# Side-chain changes in a minibinder for a DUF7684 protein

A lone arginine stands out on an otherwise acidic and hydrophobic face of the target, a DUF7684 domain-containing protein from Oxalobacteraceae. A 66-residue minibinder was modelled against this face, with two helices making the contacts.

Target sequence: MQRTTVDYLHLAPDAGLPAMRDTTPFAAILVADDESAQMWQWEAARWLAASGCRLLMTWGKDCAAWSEAAEEAAEEAASYAEVTPEQVFITTSHEDDDLEEVFWFSKHRAAHPAGPLKRTLILHIADTPRRNELEAAYADA

Starting binder: SRKEYAIKYYLQQAGQATKAFIKLIERAKEKFEDKEEAKEKIKEILQTLIDFLKDVFEQILEDLKQ

Predicted structure:
Amino acid sequence: MQRTTVDYLHLAPDAGLPAMRDTTPFAAILVADDESAQMWQWEAARWLAASGCRLLMTWGKDCAAWSEAAEEAAEEAASYAEVTPEQVFITTSHEDDDLEEVFWFSKHRAAHPAGPLKRTLILHIADTPRRNELEAAYADA
Amino acid sequence: SRKEYAIKYYLQQAGQATKAFIKLIERAKEKFEDKEEAKEKIKEILQTLIDFLKDVFEQILEDLKQ
């Protein structure tokens, strides 16, 4: 039986970005409950690319802008990367969707061309964390 | 339905993958001076994309059967 680890990280808008410790490729579900400044979105997108995000589903406030910023950051980072399928970045933006459906898609259908990613991050952009609710919703998807 | 909902995002994924792989091929042409090495790398990249798109479209067809 193959297992995927699921982690949760809360970032308040304009928060300092955590230090990178592990750049093992991962999938992320960006849950934007609250608005954030465009400049900070670009900085967070660069942080995502540098951290090893290869597959990104975005939902919530400005989710299309989040996906665009992440794509641009991944393209910038690609000039320093190996020329392999493992390094490509894929994103979908789930505007006007129920989060339950986004979690279901992310869990059961979303895929990376180079093969399965073993780690999933729920990246929660919000004034207030909702770890237990979001982890449960994802587990129930 | 949930499966109808997902088809939109499969297609978005397919488009994203194609876009990213075109750029990957361009970088392979620039990065490898040896034409035969570049050609072999491009074949690997194309085969990976073909396999992924096939999987995506097969999943769409399977989902439509319900």

Every structure and effect described here was computed, with each effect judged from a predicted interface rather than measured. Each design made one change to the binder and was compared with the best design so far.

## 1. Lys31→Tyr

Lys31, on the binder's first helix, lay against Val83 in a target loop. With tyrosine there, predicted binding was unchanged. The ring rested on the same valine, suggesting that it offered little beyond what the lysine's hydrocarbon stem already supplied. The starting design was retained.

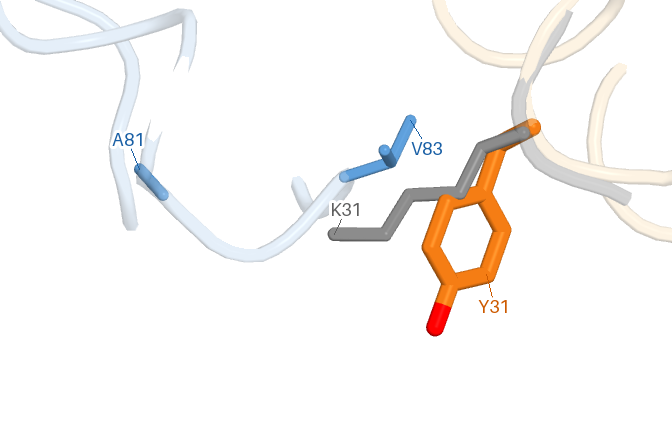
Lys31→Tyr near target Ala81 and Val83, with the old side chain gray, the new one orange and target residues blue. In every panel, a dashed line is a polar contact in that particular model; some don't hold up in repeat predictions, and the text doesn't count them.

## 2. Ala17→Gly

Ala17, midway along the first helix, grazed target Ile90 and Pro113. Removing its methyl group was predicted to diminish binding. Glycine only brushed Ile90, and binder Gln16 lost its hold on target Thr91. The methyl may have filled a small space, and glycine also tends to destabilize helices. Alanine stayed.

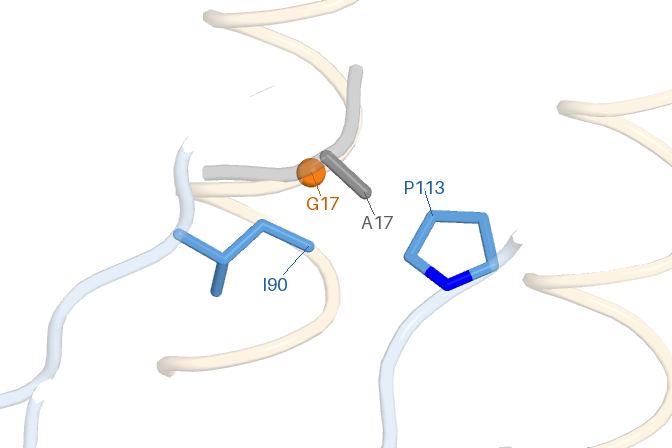
Ala17→Gly with target Ile90 and Pro113.

## 3. Gln13→Met

Gln13, on the first helix, formed a hydrogen bond to the backbone of target Ala111. Methionine in its place was predicted to boost binding. It gave up that bond and settled against target Ala110 and Ala111, so a flexible, nonpolar side chain probably suited this loop better than an amide. This became the best design so far, and Met13 was carried forward.

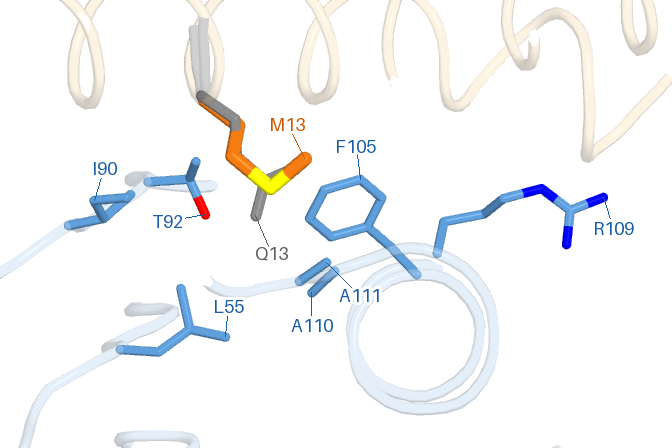
Gln13→Met among target Leu55, Ile90, Thr92, Phe105, Arg109, Ala110 and Ala111.

## 4. Ile45→Leu

Ile45, on the second helix, made only glancing contact with target Val83. The leucine version performed about as well in silico. Leu45 reached target Pro85, but binder Leu24 lost contact with that proline and with target Thr84, so gain and loss may have cancelled. The change was not kept.

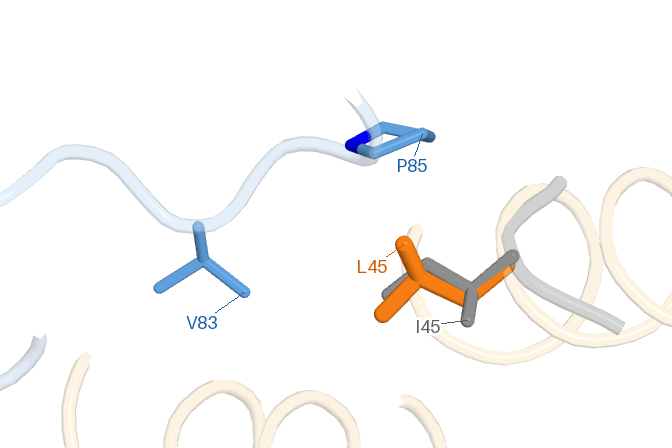
Ile45→Leu beside target Val83 and Pro85.

## 5. Ala28→Val

Ala28, late in the first helix, sat just within reach of target Val83. Valine was not expected to alter affinity. It made fuller contact with Val83, but binder Leu24, Arg27 and Lys31 already surrounded that residue, perhaps leaving little to gain. The binder kept its alanine.

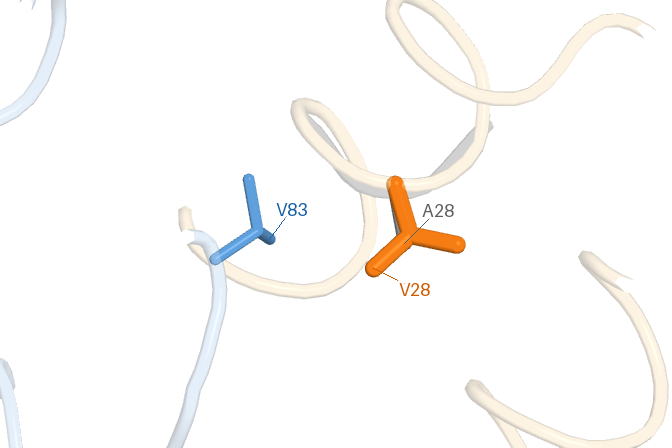
Ala28→Val next to target Val83.

## 6. Leu24→Phe

Leu24, on the first helix, nestled against the target loop at Val83, Thr84 and Pro85. Phenylalanine was predicted to diminish binding sharply. The ring kept Val83 and Thr84 but traded Pro85 for target Gln87 and Val88, while binder Arg27 and Lys31 slipped off Val83. The rigid ring seemed to disturb the fit around the whole loop, and it was discarded.

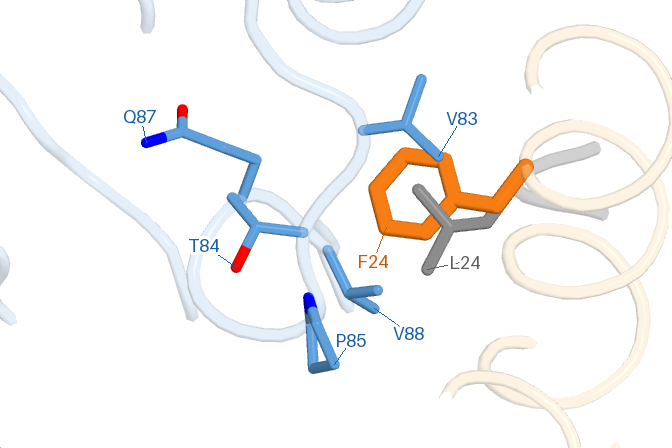
Leu24→Phe along target Val83, Thr84, Pro85, Gln87 and Val88.

## 7. Tyr10→Asp

Tyr10, on the first helix, leaned against Arg109 on a target helix. With aspartate substituted, predicted binding was improved. Asp10 formed a salt bridge with the arginine, and binder Lys3 no longer held its like charge close by. Pairing opposite charges likely served this spot better than covering it with a ring. The design with Met13 and Asp10 became the best design so far.

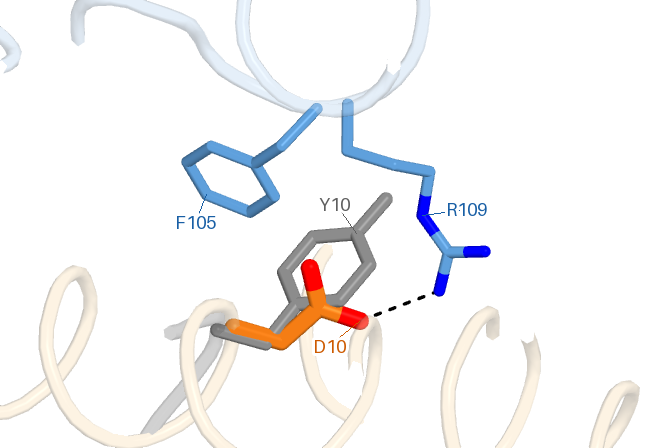
Tyr10→Asp with target Phe105 and Arg109.

## 8. Tyr9→Phe

Tyr9, on the first helix, touched target His94, Asp97 and Phe105 and was hydrogen-bonded to Asp97. Dropping its hydroxyl left predicted binding about the same. Phenylalanine lost the bond but kept those neighbours and added target Glu101 and Val102. The wider contact may have made up for the missing bond. Tyrosine was retained.

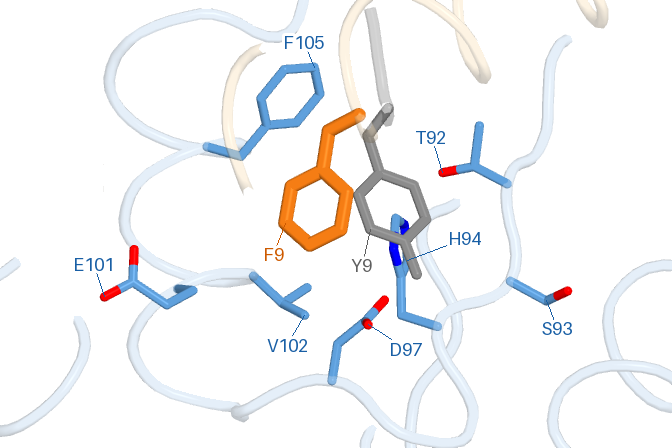
Tyr9→Phe among target Thr92, Ser93, His94, Asp97, Glu101, Val102 and Phe105.

## 9. Ala6→Trp

Ala6, early in the first helix, rested on target Trp104. The tryptophan design underperformed in silico. Its ring gained no partner beyond Trp104, while binder Met13 lost contact with target Ala111. So large a side chain may have nudged the helix out of position, and it was not adopted.

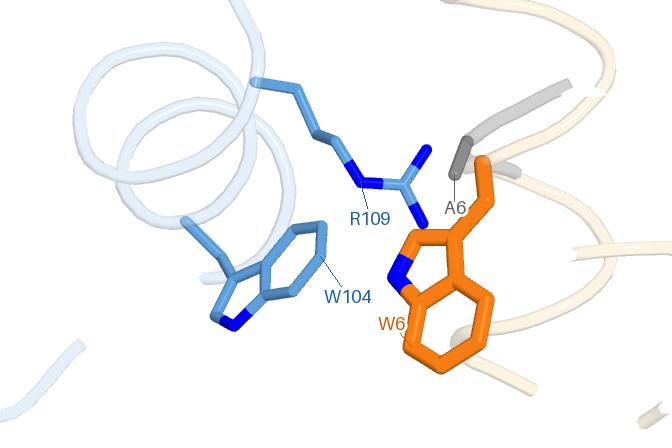
Ala6→Trp near target Trp104 and Arg109.

## 10. Lys41→Phe

Lys41, on the second helix, donated a hydrogen bond to the backbone of target Val83. No shift in affinity was expected from phenylalanine. The ring lay against the valine instead, apparently an even exchange of polar for nonpolar contact. Lysine remained.

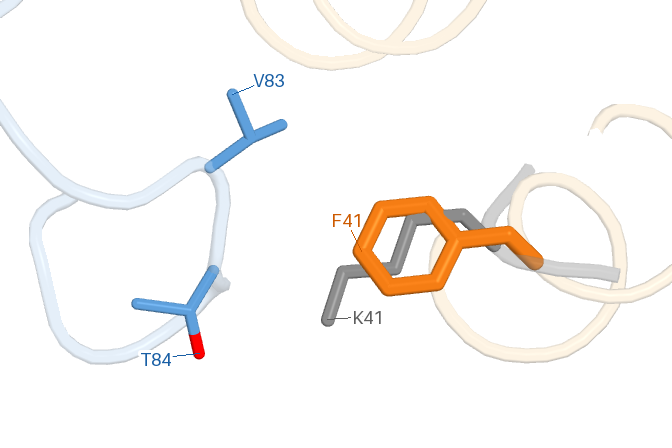
Lys41→Phe beside target Val83 and Thr84.

## 11. Gln59→Lys

Gln59, on the second helix, lay alongside target Arg109. Predicted binding held steady with lysine, which made the same contact. A like charge might have been repelled, but the flexible chain could probably keep its tip away from the arginine. The change was set aside.

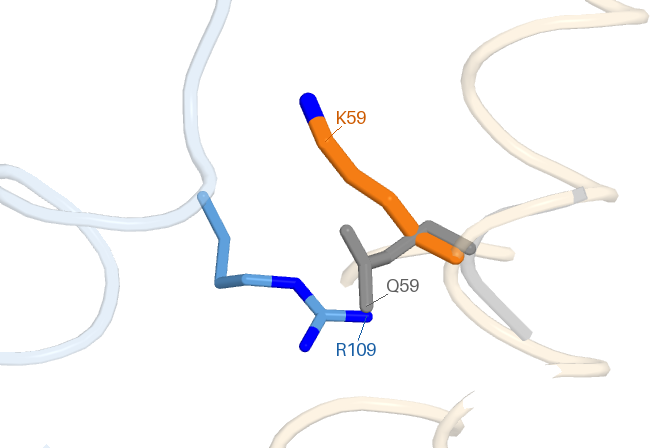
Gln59→Lys with target Arg109.

## 12. Lys19→Leu

Lys19, on the first helix, formed a salt bridge with Glu71 on a target helix. Leucine neither outperformed nor underperformed it in silico, although the new side chain found no lasting partner on the target. The bridge probably contributed little, as is common for charge pairs exposed to water. Lys19 was left in place.

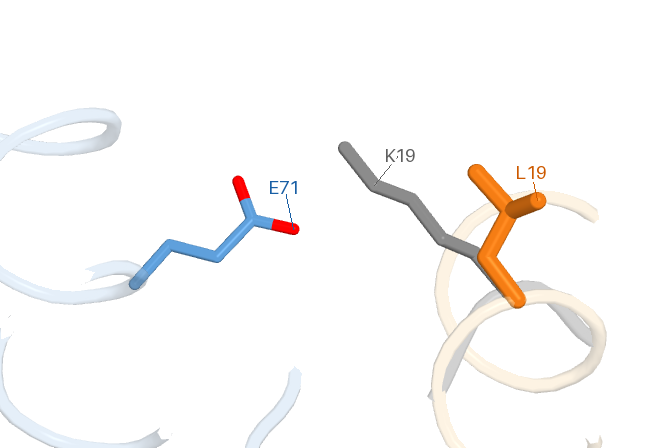
Lys19→Leu near target Glu71.

## 13. Met13→Tyr

Binder Met13 sat against target Ala110 and Ala111. Exchanging it for tyrosine was expected to reduce affinity. Tyrosine kept both alanines, reached target Leu55, Ile90, Thr92 and Phe105, and hydrogen-bonded to the Ala111 backbone, while binder Phe52 lost contact with Ala111. The broader contacts did not account for the decline, though a stiff ring may have crowded a space that methionine could adapt to. Methionine stayed.

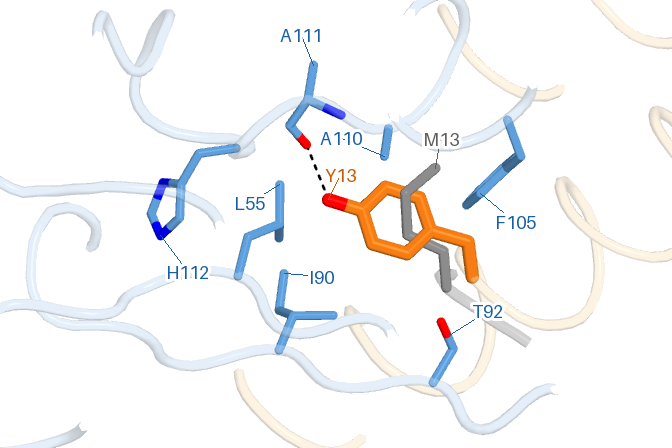
Met13→Tyr among target Leu55, Ile90, Thr92, Phe105, Ala110, Ala111 and His112.

## 14. Ala17→Leu

In the best design so far, binder Ala17 rested on Ile90 in a target strand. With leucine, predicted binding was greatly reduced. Leu17 touched both Ile90 and target Pro113, and binder Thr48 lost its contact with that proline. Since glycine had also fared worse, the space seemed to suit a methyl group and little more. Alanine was kept.

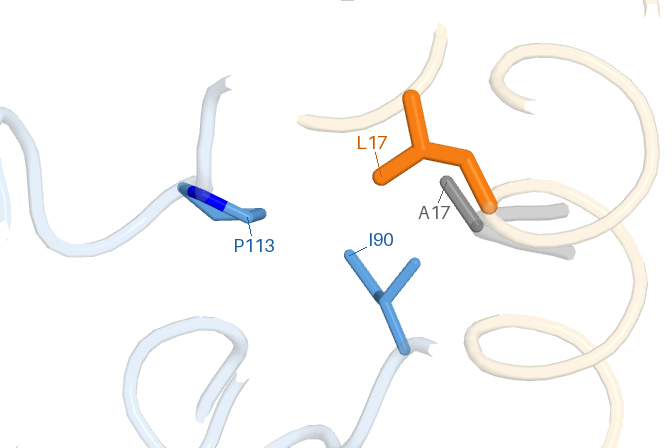
Ala17→Leu with target Ile90 and Pro113.

## 15. Ala20→Gln

Ala20, on the first helix, skimmed target Val88 and Phe89. Glutamine made no real difference to predicted binding. It lay against Val88 and hydrogen-bonded to target Glu71, but binder Ala17 came away from target Ile90, possibly offsetting the gain. The change was not carried forward.

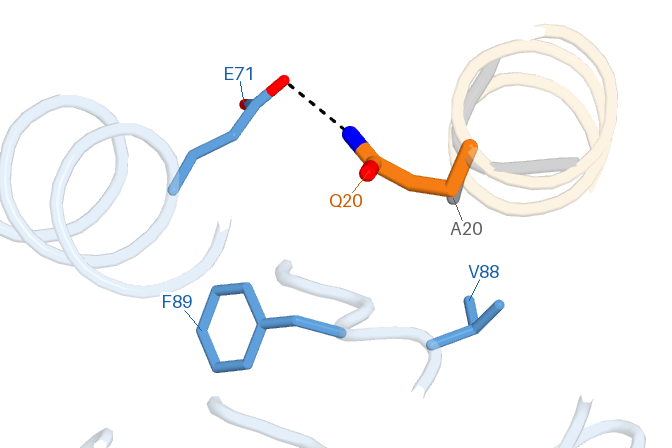
Ala20→Gln near target Glu71, Val88 and Phe89.

## 16. Arg2→Tyr

Arg2, at the start of the first helix, formed a salt bridge with target Glu101 and touched target Trp104. The tyrosine design performed on a par in silico. Tyr2 made no persistent contact with the target, which suggested that this tip of the helix carried little of the interface. Arginine was retained.

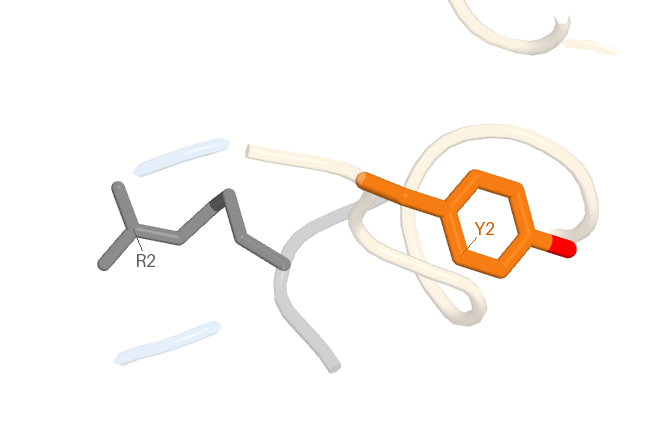
Arg2→Tyr, with the old binder laid onto the new pose and no target residue close enough to be drawn.

## 17. Ala6→Gly

Binder Ala6, still resting on target Trp104, was trimmed to glycine. Predicted binding was unchanged. Glycine only brushed target Trp104, Phe105 and Arg109, while binder Tyr5 gained contact with Trp104 and may have compensated. Given the tryptophan result, avoiding bulk here seemed to matter more than having a methyl group. Alanine remained.

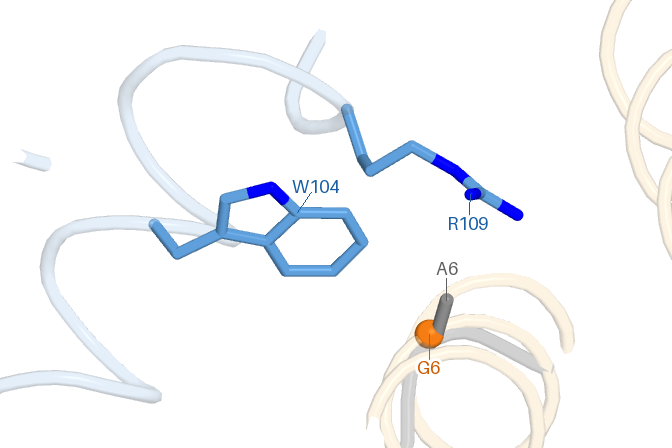
Ala6→Gly near target Trp104 and Arg109.

## 18. Ala28→Gly

Binder Ala28 lay at the fringe of target Val83. Glycine was expected to leave affinity much as it was. It too made only faint contact, and binder Arg27 lost touch with the valine. With glycine, alanine and valine all faring alike, the position appeared peripheral. The change was not kept.

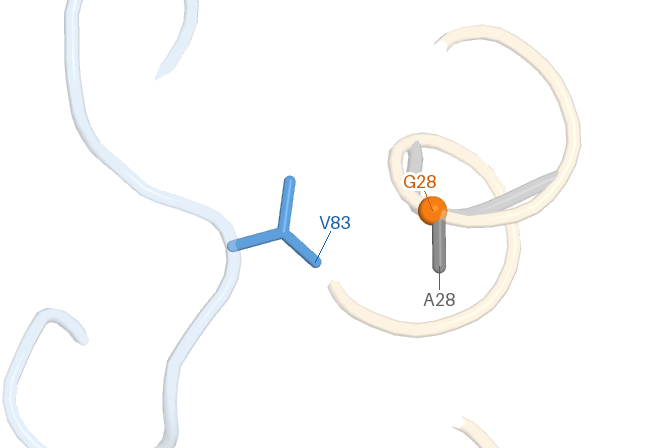
Ala28→Gly next to target Val83.

## What this target wants from a binder

The best design overall was design 7, which carried Gln13→Met and Tyr10→Asp. It outperformed the starting binder in silico, and its interface was predicted with confidence.

Final binder: SRKEYAIKYDLQMAGQATKAFIKLIERAKEKFEDKEEAKEKIKEILQTLIDFLKDVFEQILEDLKQ

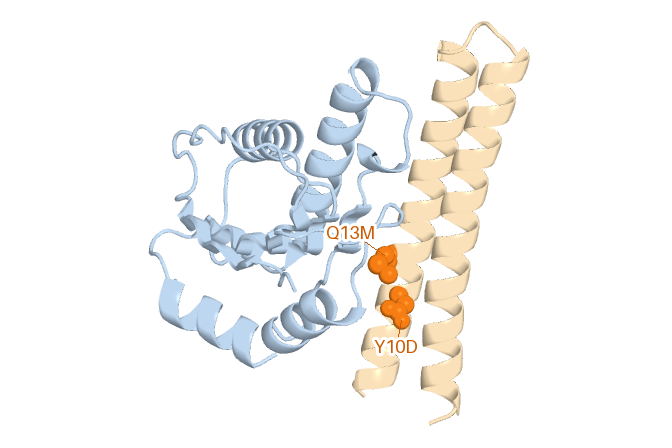
The final complex, with the target pale blue, the binder pale orange and the side chains changed from the start as orange spheres.

The predictions favored a close fit along the binder's first helix, where positions 10, 13, 17 and 24 mattered most. Position 10 did best with an acidic side chain facing target Arg109, and position 13 with flexible, nonpolar methionine against target Ala110 and Ala111. Position 17 preferred alanine over target Ile90, and position 24 preferred leucine to phenylalanine at the target's Val83–Pro85 loop. Position 6 accepted either small residue tried, and position 9 either aromatic ring. Binder Phe21 and Phe52 flanked target Pro113, and binder Asp63 also paired with Arg109, but these were never varied.

The main thing the predictions argued against was excess bulk at close-fitting positions. Leucine at 17 and phenylalanine at 24 were the most costly, and tryptophan at 6 and tyrosine at 13 also lowered predicted binding, as did shrinking position 17 to glycine. The changes tried at binder positions 2, 19, 20, 28, 31, 41, 45 and 59 had little predicted effect. Overall, the predictions favored matching each side chain's size and charge to its site over simply touching more of the target.